# Shaping a minibinder for a siphovirus-type tail protein

The target is a siphovirus-type tail component C-terminal domain-containing protein from Heyndrickxia aciduproducens, or possibly one domain of it. Its binding site consists mainly of strands and loops, with a largely hydrophobic stretch beside a more polar one.

Target sequence: MEVRAELARWTPLFHFVLEIPNGGIEFGFRQPSQIITVENPGDVSCGCRIVFRALGEVTNPELMDVSTGEYVRLNTVLTAGEEIRVYTHFAGKRVVRVQSGEEVSVFSLLDTGSTFLQLSPGTTTFRYDAAAGKELLEVSLYYRPQYLGV

Starting 91-residue minibinder: GIEVKTEIEVKEDKDKITVEGILFIKKDGEREMGEVPLLMPKEDKKNKRLMKAVIKTFELQFENEIKYSEYPKEIEEFKKDFIKILKKVLN

This is the structural model for those sequences.
């Protein structure tokens, strides 16, 4: 408690935030490892919402599944406060840029080699990156595990 | 040497659980801080498969940070304390 007043004078070691909204899981990541590891406790693969949020200038944000080499990359530059959200759900694939609460479809920014990443049951390990400004990139994943009825 | 401090706070109200962990490291004039907040609806504790996945995700994420950190021992000890509290809260 008494140390929190001095937080502005500390260099970040790691920062990973977990929220569980509406029975889903949301993780936000900005850390030196650039590694994101998540667990899908469901019975089947599910899609996700990937959010690339910029705290400053970020060029070509990317999220890659380490085991498969599949990735999502946006061919653009984000500035402070901007987000790009990538929805990978089977029925509802979207790519939107969000600025000041307004959404604009930007599907064309998606690199042609990108795939709509899926979370298999169990552990998935991702690496996030950027061509420039990766230390200013936050990546959040929201997903809803799916359970078979038996 | 190294000065290490940890702070782990648990708050429960009628609707939600908050767990906030902070690791402070001071060495040779350098000050570094790691932070892990968890926010969740209290009702989701009933979903035991989800709670196990939450715990495992934190464990795996700490292992990634330990692998790439200049302070692996300090993060490992913080992980043990944080995960112990998390298991107590989520059970």
């Amino acid at each position: 408690m008494e140390v929190r007043a001095e937080l502005a004078r500390w260099t970040p070691l790691f920062h990973f935030v977990l929220e569980i909204p509406n029975g889903g899981i949301e993780f936000g990541f900005r850390q030196p490892s650039q590694i994101i590891t998540v667990e899908n406790p469901g019975d089947v693969s599910c899609g996700c919402r990937i959010v690339f949020r910029a705290l400053g200038e970020v060029t070509n944000p990317e999220l890659m599944d380490v085991s498969t080499g599949e990735y999502v990359r946006l061919n653009t530059v984000l500035t402070a406060g901007e987000e790009i959200r990538v929805y990978t759900h089977f029925a509802g694939k979207r790519v939107v840029r969000v600025q000041s609460g307004e959404e604009v479809s930007v599907f064309s920014l998606l690199d042609t080699g990108s795939t709509f990443l899926q979370l298999s049951p169990g552990t998935t390990t991702f690496r996030y990156d950027a061509a420039a400004g990766k230390e200013l990139l936050e990546v959040s994943l929201y997903y809803r595990p799916q359970y078979l009825g038996v | 040497g190294i000065e290490v401090k940890t702070e782990i706070e648990v708050k429960e109200d009628k609707d939600k659980i908050t767990v906030e962990g902070i690791l402070f490291i001071k060495k040779d004039g350098e000050r570094e801080m790691g932070e892990v907040p968890l926010l969740m609806p209290k009702e989701d504790k009933k979903n035991k498969r989800l709670m196990k996945a939450v715990i495992k995700t934190f464990e795996l994420q700490f292992e990634n940070e330990i692998k790439y950190s200049e302070y692996p021992k300090e993060i490992e000890e913080f992980k043990k304390d944080f995960i112990k509290i998390l298991k107590k809260v989520l059970n």

The binder's third strand pairs with the target backbone between Thr11 and Ile20, while its second helix covers target Phe16, Leu18 and Phe27 and reaches the target segment from Ile35 to Asp43. All structures and binding effects here are computed predictions, presumably reasonable but not measured. Each step modifies the best design so far, called the parent sequence, and substituted residues always belong to the binder.

## Step 1. Positions 23, 41 and 54

Our model estimates that changing Leu23 to Phe, Pro41 to Ala and Val54 to Ile diminishes binding. In the parent sequence, Leu23 rests against target Leu13 and Phe14, binder Pro41 against target Ile20, and Val54 against target Leu18. Larger side chains may crowd these hydrophobic contacts, but the variant cannot be placed reliably, so the cause is unresolved. The starting design is retained.

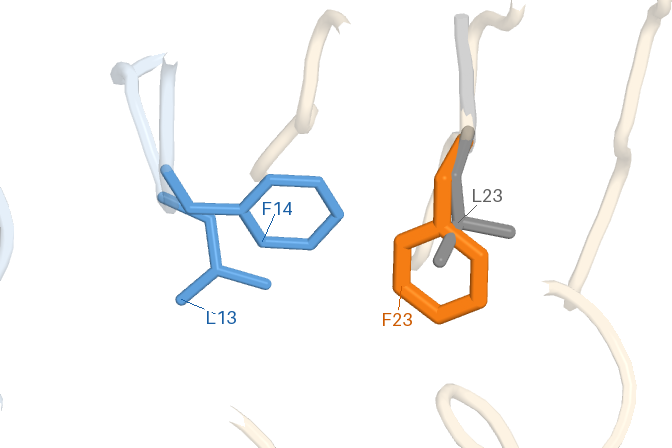
Leu23 to Phe beside target Leu13 and Phe14, with the old side chain gray, the new one orange and target residues blue. Each close-up shows one of several predicted models, with close polar atoms joined by dashes; a bond that most other predictions lack is treated as absent in the text.

## Step 2. Positions 32, 39 and 49

Once Glu32 to Tyr, Leu39 to Tyr and Arg49 to Asn are introduced, the design is predicted to bind more weakly. Glu32 ordinarily touches target Leu13, and Leu39 pairs with the target backbone. Arg49 forms a salt bridge with target Asp43, which a short, neutral asparagine cannot reproduce. That loss may contribute, although the variant's position is uncertain. None of these substitutions is kept.

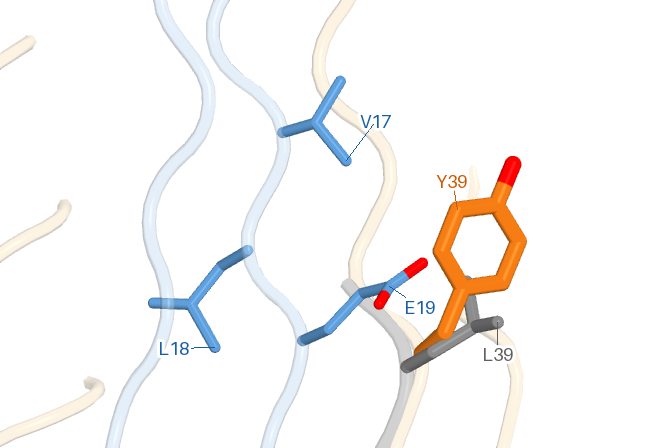
Leu39 to Tyr beside target Val17, Leu18 and Glu19.

## Step 3. Positions 32, 35 and 40

The variant carrying Glu32 to Lys, Glu35 to Asp and Met40 to Ile is predicted to be a stronger binder than its parent. Lys32 still touches target Leu13, and Ile40 still meets target Ile20. The shorter Asp35 preserves backbone hydrogen bonds with target Phe14 and Phe16 but no longer leans on target His15. Binder Pro37 now contacts that histidine, and binder Phe58 reaches target Phe27. The interface may therefore settle more closely, though no single substitution can be credited. This variant becomes the parent sequence.

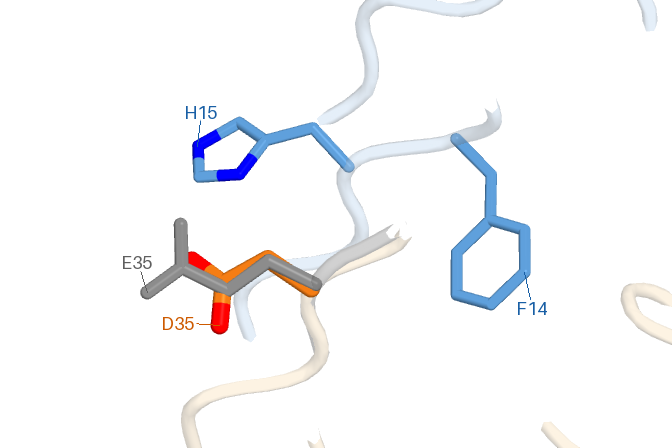
Glu35 to Asp beside target Phe14 and His15.

## Step 4. Positions 34, 54 and 69

For Gly34 to Leu, Val54 to Ala and Ser69 to Leu, predicted binding is sharply down. Gly34, in the pairing strand, and Ser69, in a loop, only graze the target near Leu13. Leucine may not fit there, while alanine at 54 would cover less of target Leu18. No dependable arrangement emerges to test either idea, and the parent stands.

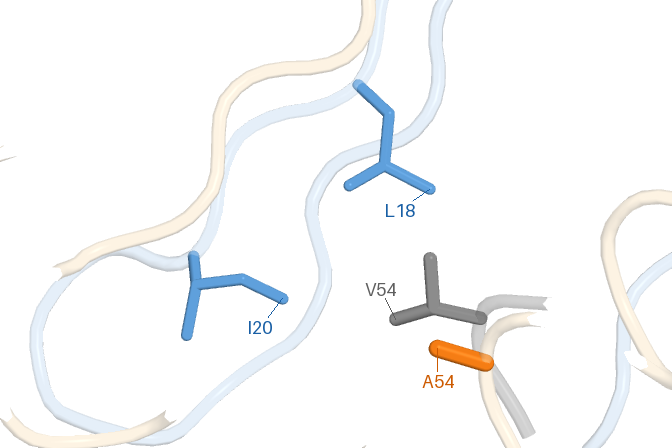
Val54 to Ala, overlaid on the parent's pose, with target Leu18 and Ile20.

## Step 5. Positions 39, 53 and 62

As a result of Leu39 to Asn, Ala53 to Ile and Phe62 to Leu, computed affinity decreases. Asn39 keeps the backbone bond to target Leu18. Ile53 exchanges contact with target Glu39 for target Ile25, and Leu62 no longer reaches target Phe16. Nearby, binder Arg49 and Lys56 lose their salt bridges to target Asp43 and Glu39, and Arg49 its hydrogen bond to target Pro41. Bulk at 53 may displace the helix from these partners. The variant is set aside.

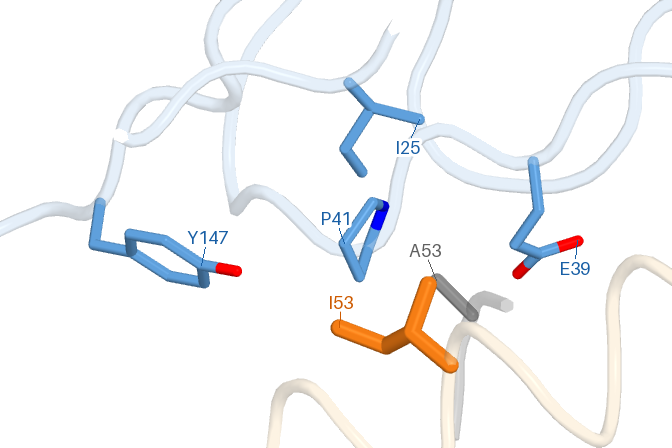
Ala53 to Ile among target Ile25, Glu39, Pro41 and Tyr147.

## Step 6. Positions 31, 36 and 56

Modelled binding after Arg31 to Tyr, Val36 to Tyr and Lys56 to Arg is far worse than that of the parent, which is retained. Arg31 lies on target Trp10, Val36 on target Phe14 and Phe16, and Lys56 pairs with target Glu39. Arginine at 56 conserves the charge, so crowding by tyrosine at 36 seems a likelier cause, but the complex is too uncertain to confirm this.

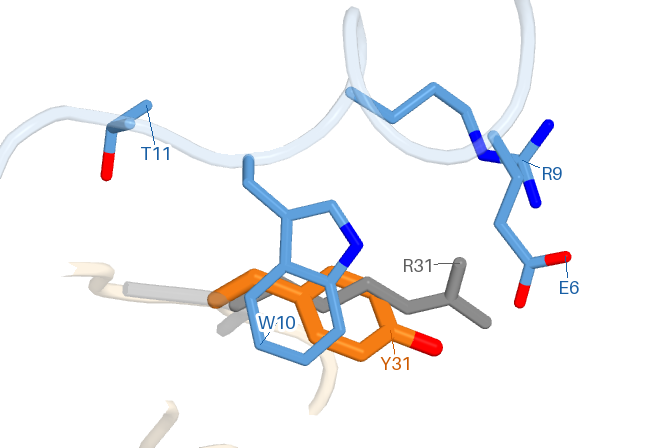
Arg31 to Tyr, overlaid on the parent's pose, with target Glu6, Arg9, Trp10 and Thr11.

## Step 7. Positions 32, 56 and 65

Our model estimates that Lys32 to Glu, Lys56 to Asp and Glu65 to Lys greatly diminish binding. Position 32 simply reverts. Aspartate at 56 would turn attraction to target Glu39 into repulsion, and lysine at 65 may disrupt the glutamate's hydrogen bond to target Ser33. Both are inferences, since the variant has no trustworthy placement. It is discarded.

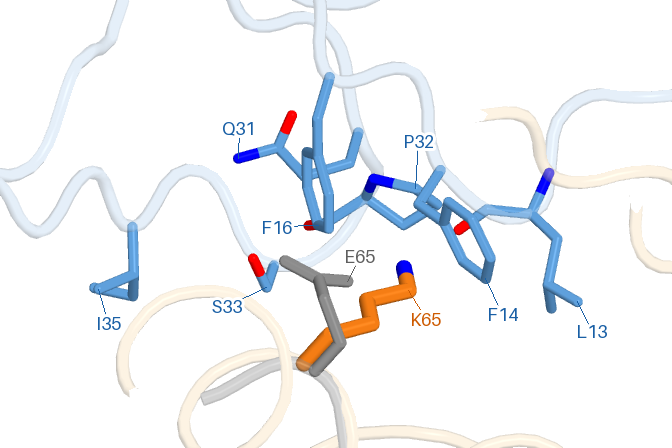
Glu65 to Lys, overlaid on the parent's pose, near target Phe14, Phe16, Gln31 and Ser33.

## Step 8. Positions 24, 34 and 39

Once Phe24 to Met, Gly34 to Val and Leu39 to Asn are introduced, the binder is expected to be much weaker. Methionine removes a second-strand ring that lies against target Leu7 and Trp10, and valine adds a branched side chain near target Leu13 and Phe14. Either could unsettle the pairing, whereas Asn39 preserves its backbone bond in step 5. The new contacts are undefined, and the parent is kept.

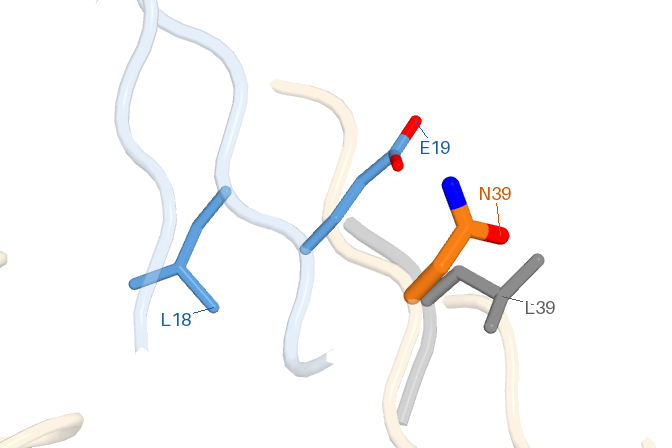
Leu39 to Asn beside target Leu18 and Glu19.

## Step 9. Positions 34, 61 and 65

Built from the parent sequence, the variant with Gly34 to Leu, Gln61 to Glu and Glu65 to Gln is predicted to be by far the weaker binder. Gln61 hydrogen-bonds to the backbone of target Ile35 and Thr37. Glutamate lacks its amide donor and would bring charge against target Phe16 and Phe29. With position 34 also enlarged and no reliable complex, the causes cannot be separated. Nothing is carried forward.

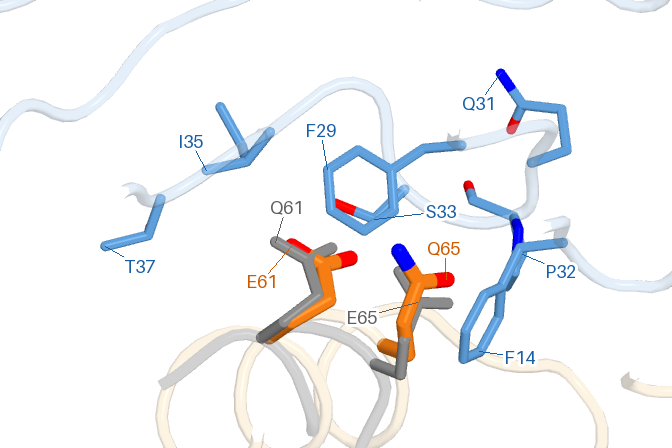
Gln61 to Glu and Glu65 to Gln near target Phe29, Gln31, Ser33, Ile35 and Thr37.

## Step 10. Positions 24, 35 and 54

The prediction for Phe24 to Met, Asp35 to Asn and Val54 to Ser is that binding is steeply down. Asp35 binds through its backbone, which asparagine could in principle also do. More plausible costs are the ring lost beside target Trp10 and a hydroxyl set against nonpolar target Leu18. The variant's docking remains unclear, and the parent is unchanged.

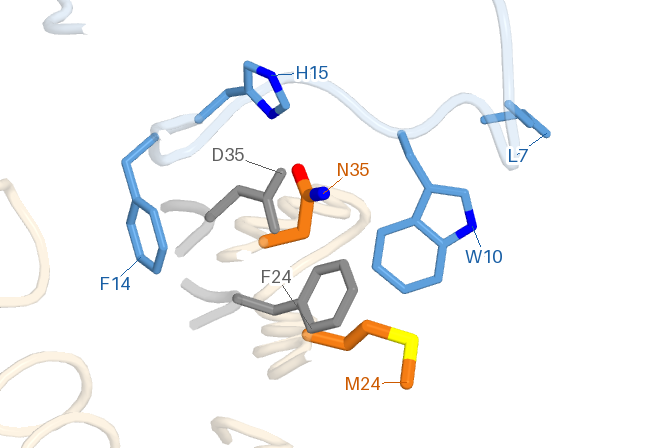
Asp35 to Asn and Phe24 to Met with target Leu7, Trp10, Phe14 and His15.

## Step 11. Positions 36, 38 and 54

As a result of Val36 to Leu, Leu38 to Phe and Val54 to Ile, predicted affinity falls substantially. Val36 meets target Phe14 and Phe16, while Leu38 and Val54 converge on target Leu18. Every replacement is hydrophobic but larger, suggesting that this region has little spare room, although no credible structure shows a clash. The variant is dropped.

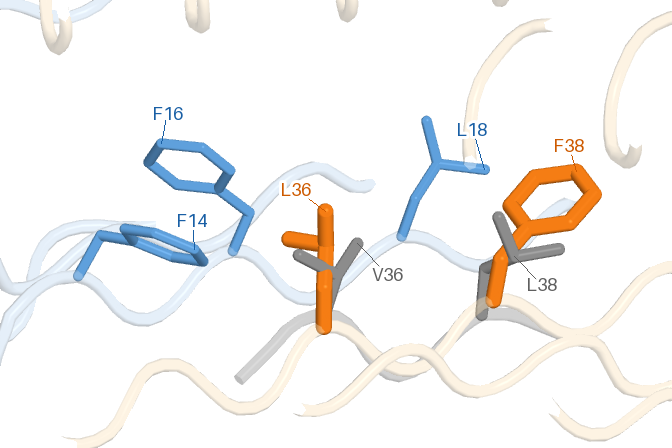
Val36 to Leu and Leu38 to Phe, overlaid on the parent's pose, with target Phe14, Phe16 and Leu18.

## Step 12. Positions 53, 54 and 64

Computed binding after Ala53 to Lys, Val54 to Met and Asn64 to Phe is much worse than that of the parent, which stays. Long side chains replace compact helix residues facing target Pro41 and Leu18, and phenylalanine cannot make the hydrogen bond from Asn64 to target Thr37. The helix may no longer lie flush, though its position cannot be established.

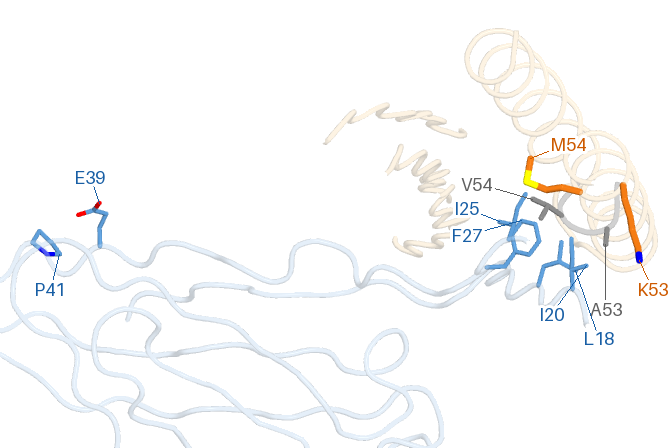
Val54 to Met and Ala53 to Lys near target Leu18, Ile25, Glu39 and Pro41.

## Step 13. Positions 24, 37 and 44

Our model estimates that Phe24 to Trp, Pro37 to Leu and Asp44 to Ser severely diminish binding. Phe24 touches target Trp10, and Asp44, in the first helix, touches target Ile20. Pro37 nestles against target His15 and Val17 while its backbone bonds to target Leu18. Its ring may hold the strand in a suitable shape, but the variant yields no interpretable contacts and is not retained.

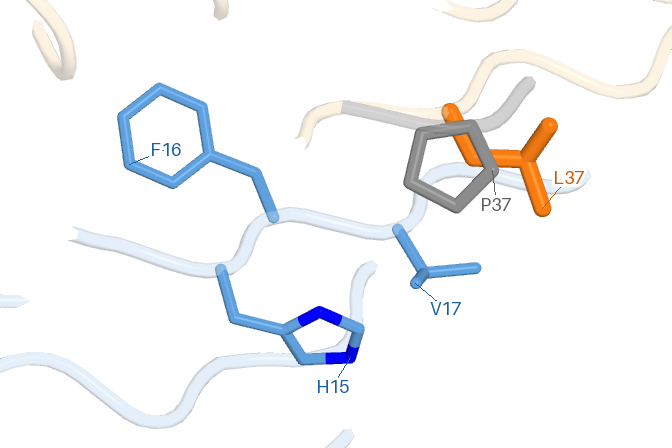
Pro37 to Leu beside target His15, Phe16 and Val17.

## Step 14. Positions 24, 34 and 58

Once Phe24 to Lys, Gly34 to Lys and Phe58 to Tyr are introduced, predicted binding becomes far weaker. The lysines would bring charge near target Trp10, Leu13 and Phe14, and tyrosine adds a hydroxyl where Phe58 meets target Leu18 and Phe27. Burying unpartnered polar groups is costly and could explain the result, though the bound geometry is unresolved. The parent stands.

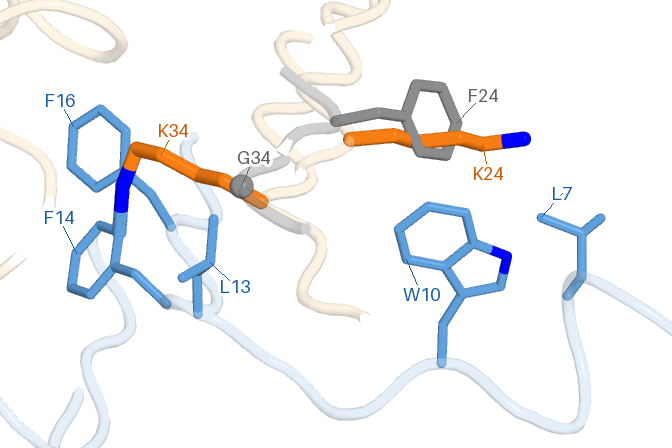
Gly34 to Lys and Phe24 to Lys with target Leu7, Trp10, Leu13, Phe14 and Phe16.

## Step 15. Positions 31, 34 and 65

The variant with Arg31 to Ile, Gly34 to Ile and Glu65 to Ser is modelled as a much weaker binder than its parent. Isoleucine may cover target Trp10 less well than Arg31 and crowd the strand at 34. Serine is probably too short to replace the contacts of Glu65 with target Gln31 and Ser33. No convincing placement is found, and the variant is set aside.

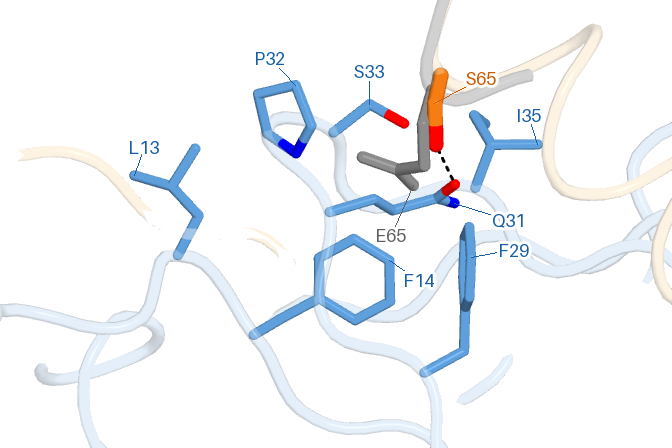
Glu65 to Ser near target Phe14, Gln31, Pro32 and Ser33.

## Step 16. Positions 37, 40 and 64

For Pro37 to Tyr, Ile40 to Leu and Asn64 to Trp, expected binding is down by a wide margin. Leucine is a conservative change beside target Ile20. The large rings are more suspect, replacing the proline against target Val17 and the small amide bonded to target Thr37, but their own contacts cannot be determined. The parent is kept.

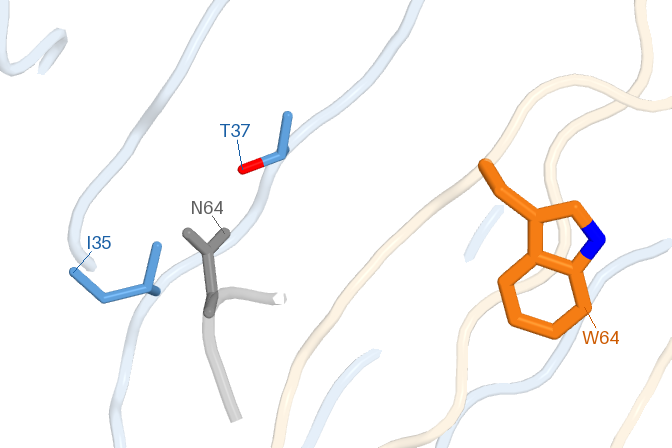
Asn64 to Trp, overlaid on the parent's pose, with target Ile35 and Thr37.

## Step 17. Positions 38, 53 and 57

As a result of Leu38 to Ile, Ala53 to Ser and Thr57 to Gln, predicted affinity increases greatly. Ile38 maintains contact with target Leu18. Ser53 stays against target Pro41 but leaves target Glu39, and binder Pro41 loses contact with target Ile20. Gln57 preserves the threonine's packing against target Phe27 and its hydrogen bond to the backbone of target Glu39, and also bonds to the backbone of target Thr37. The longer amide plausibly ties the helix more firmly to this strand, although its effect is not isolated. All three substitutions are kept.

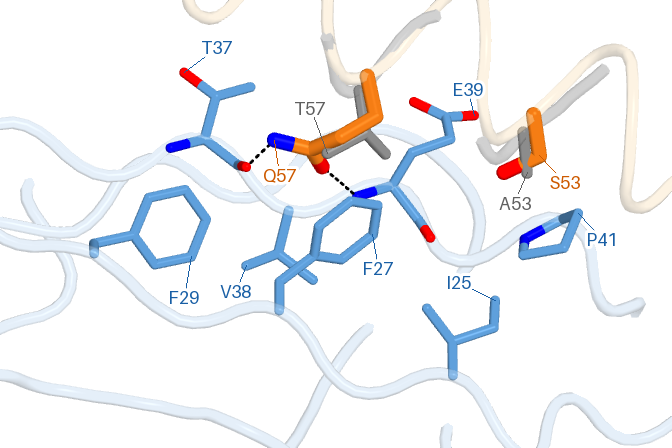
Thr57 to Gln and Ala53 to Ser near target Phe27, Thr37, Glu39 and Pro41.

## What the target favors in a binder

The best design combines steps 3 and 17, carrying Lys32, Asp35, Ile38, Ile40, Ser53 and Gln57. It is predicted to bind far better than the starting design, with a confidently modelled interface.

Final sequence: GIEVKTEIEVKEDKDKITVEGILFIKKDGERKMGDVPILIPKEDKKNKRLMKSVIKQFELQFENEIKYSEYPKEIEEFKKDFIKILKKVLN

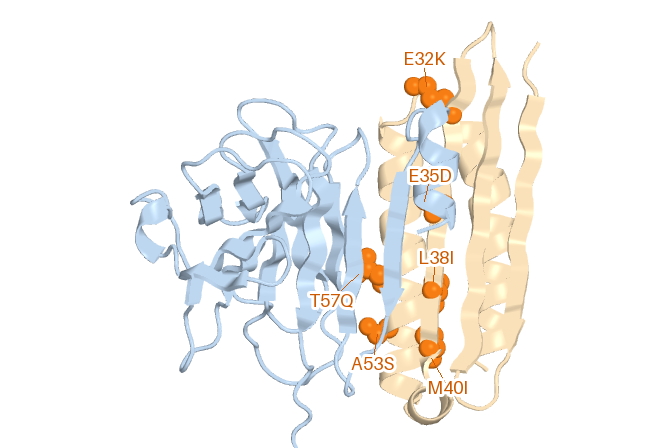
The final complex, with the target pale blue, the binder pale orange and side chains that differ from the start as orange spheres.

Because substitutions are made in groups, preferences at single positions remain inferences. The predictions favor a binder strand, spanning positions 31 to 39, that pairs with the target backbone from Thr11 to Leu18 and retains Gly34 and Pro37. Compact hydrophobic residues at 36, 38, 40 and 54 cover target Phe14, Phe16, Leu18 and Ile20, while phenylalanines at 24, 58 and 62 meet the target's aromatic rings.

Along the helix, the predictions favor glutamines at 57 and 61 to bond with the target backbone, Asn64 and Glu65 to bond with target Thr37 and Ser33, and a small residue at 53. Positive charges at 49 and 56 complement target Asp43 and Glu39.

They argue against adding a side chain at 34, resizing Val54, enlarging Val36, placing large rings at 37 or 64, or making 56 or 61 acidic. Close fit and well-placed hydrogen bonds appear to suit this target better than added hydrophobic bulk.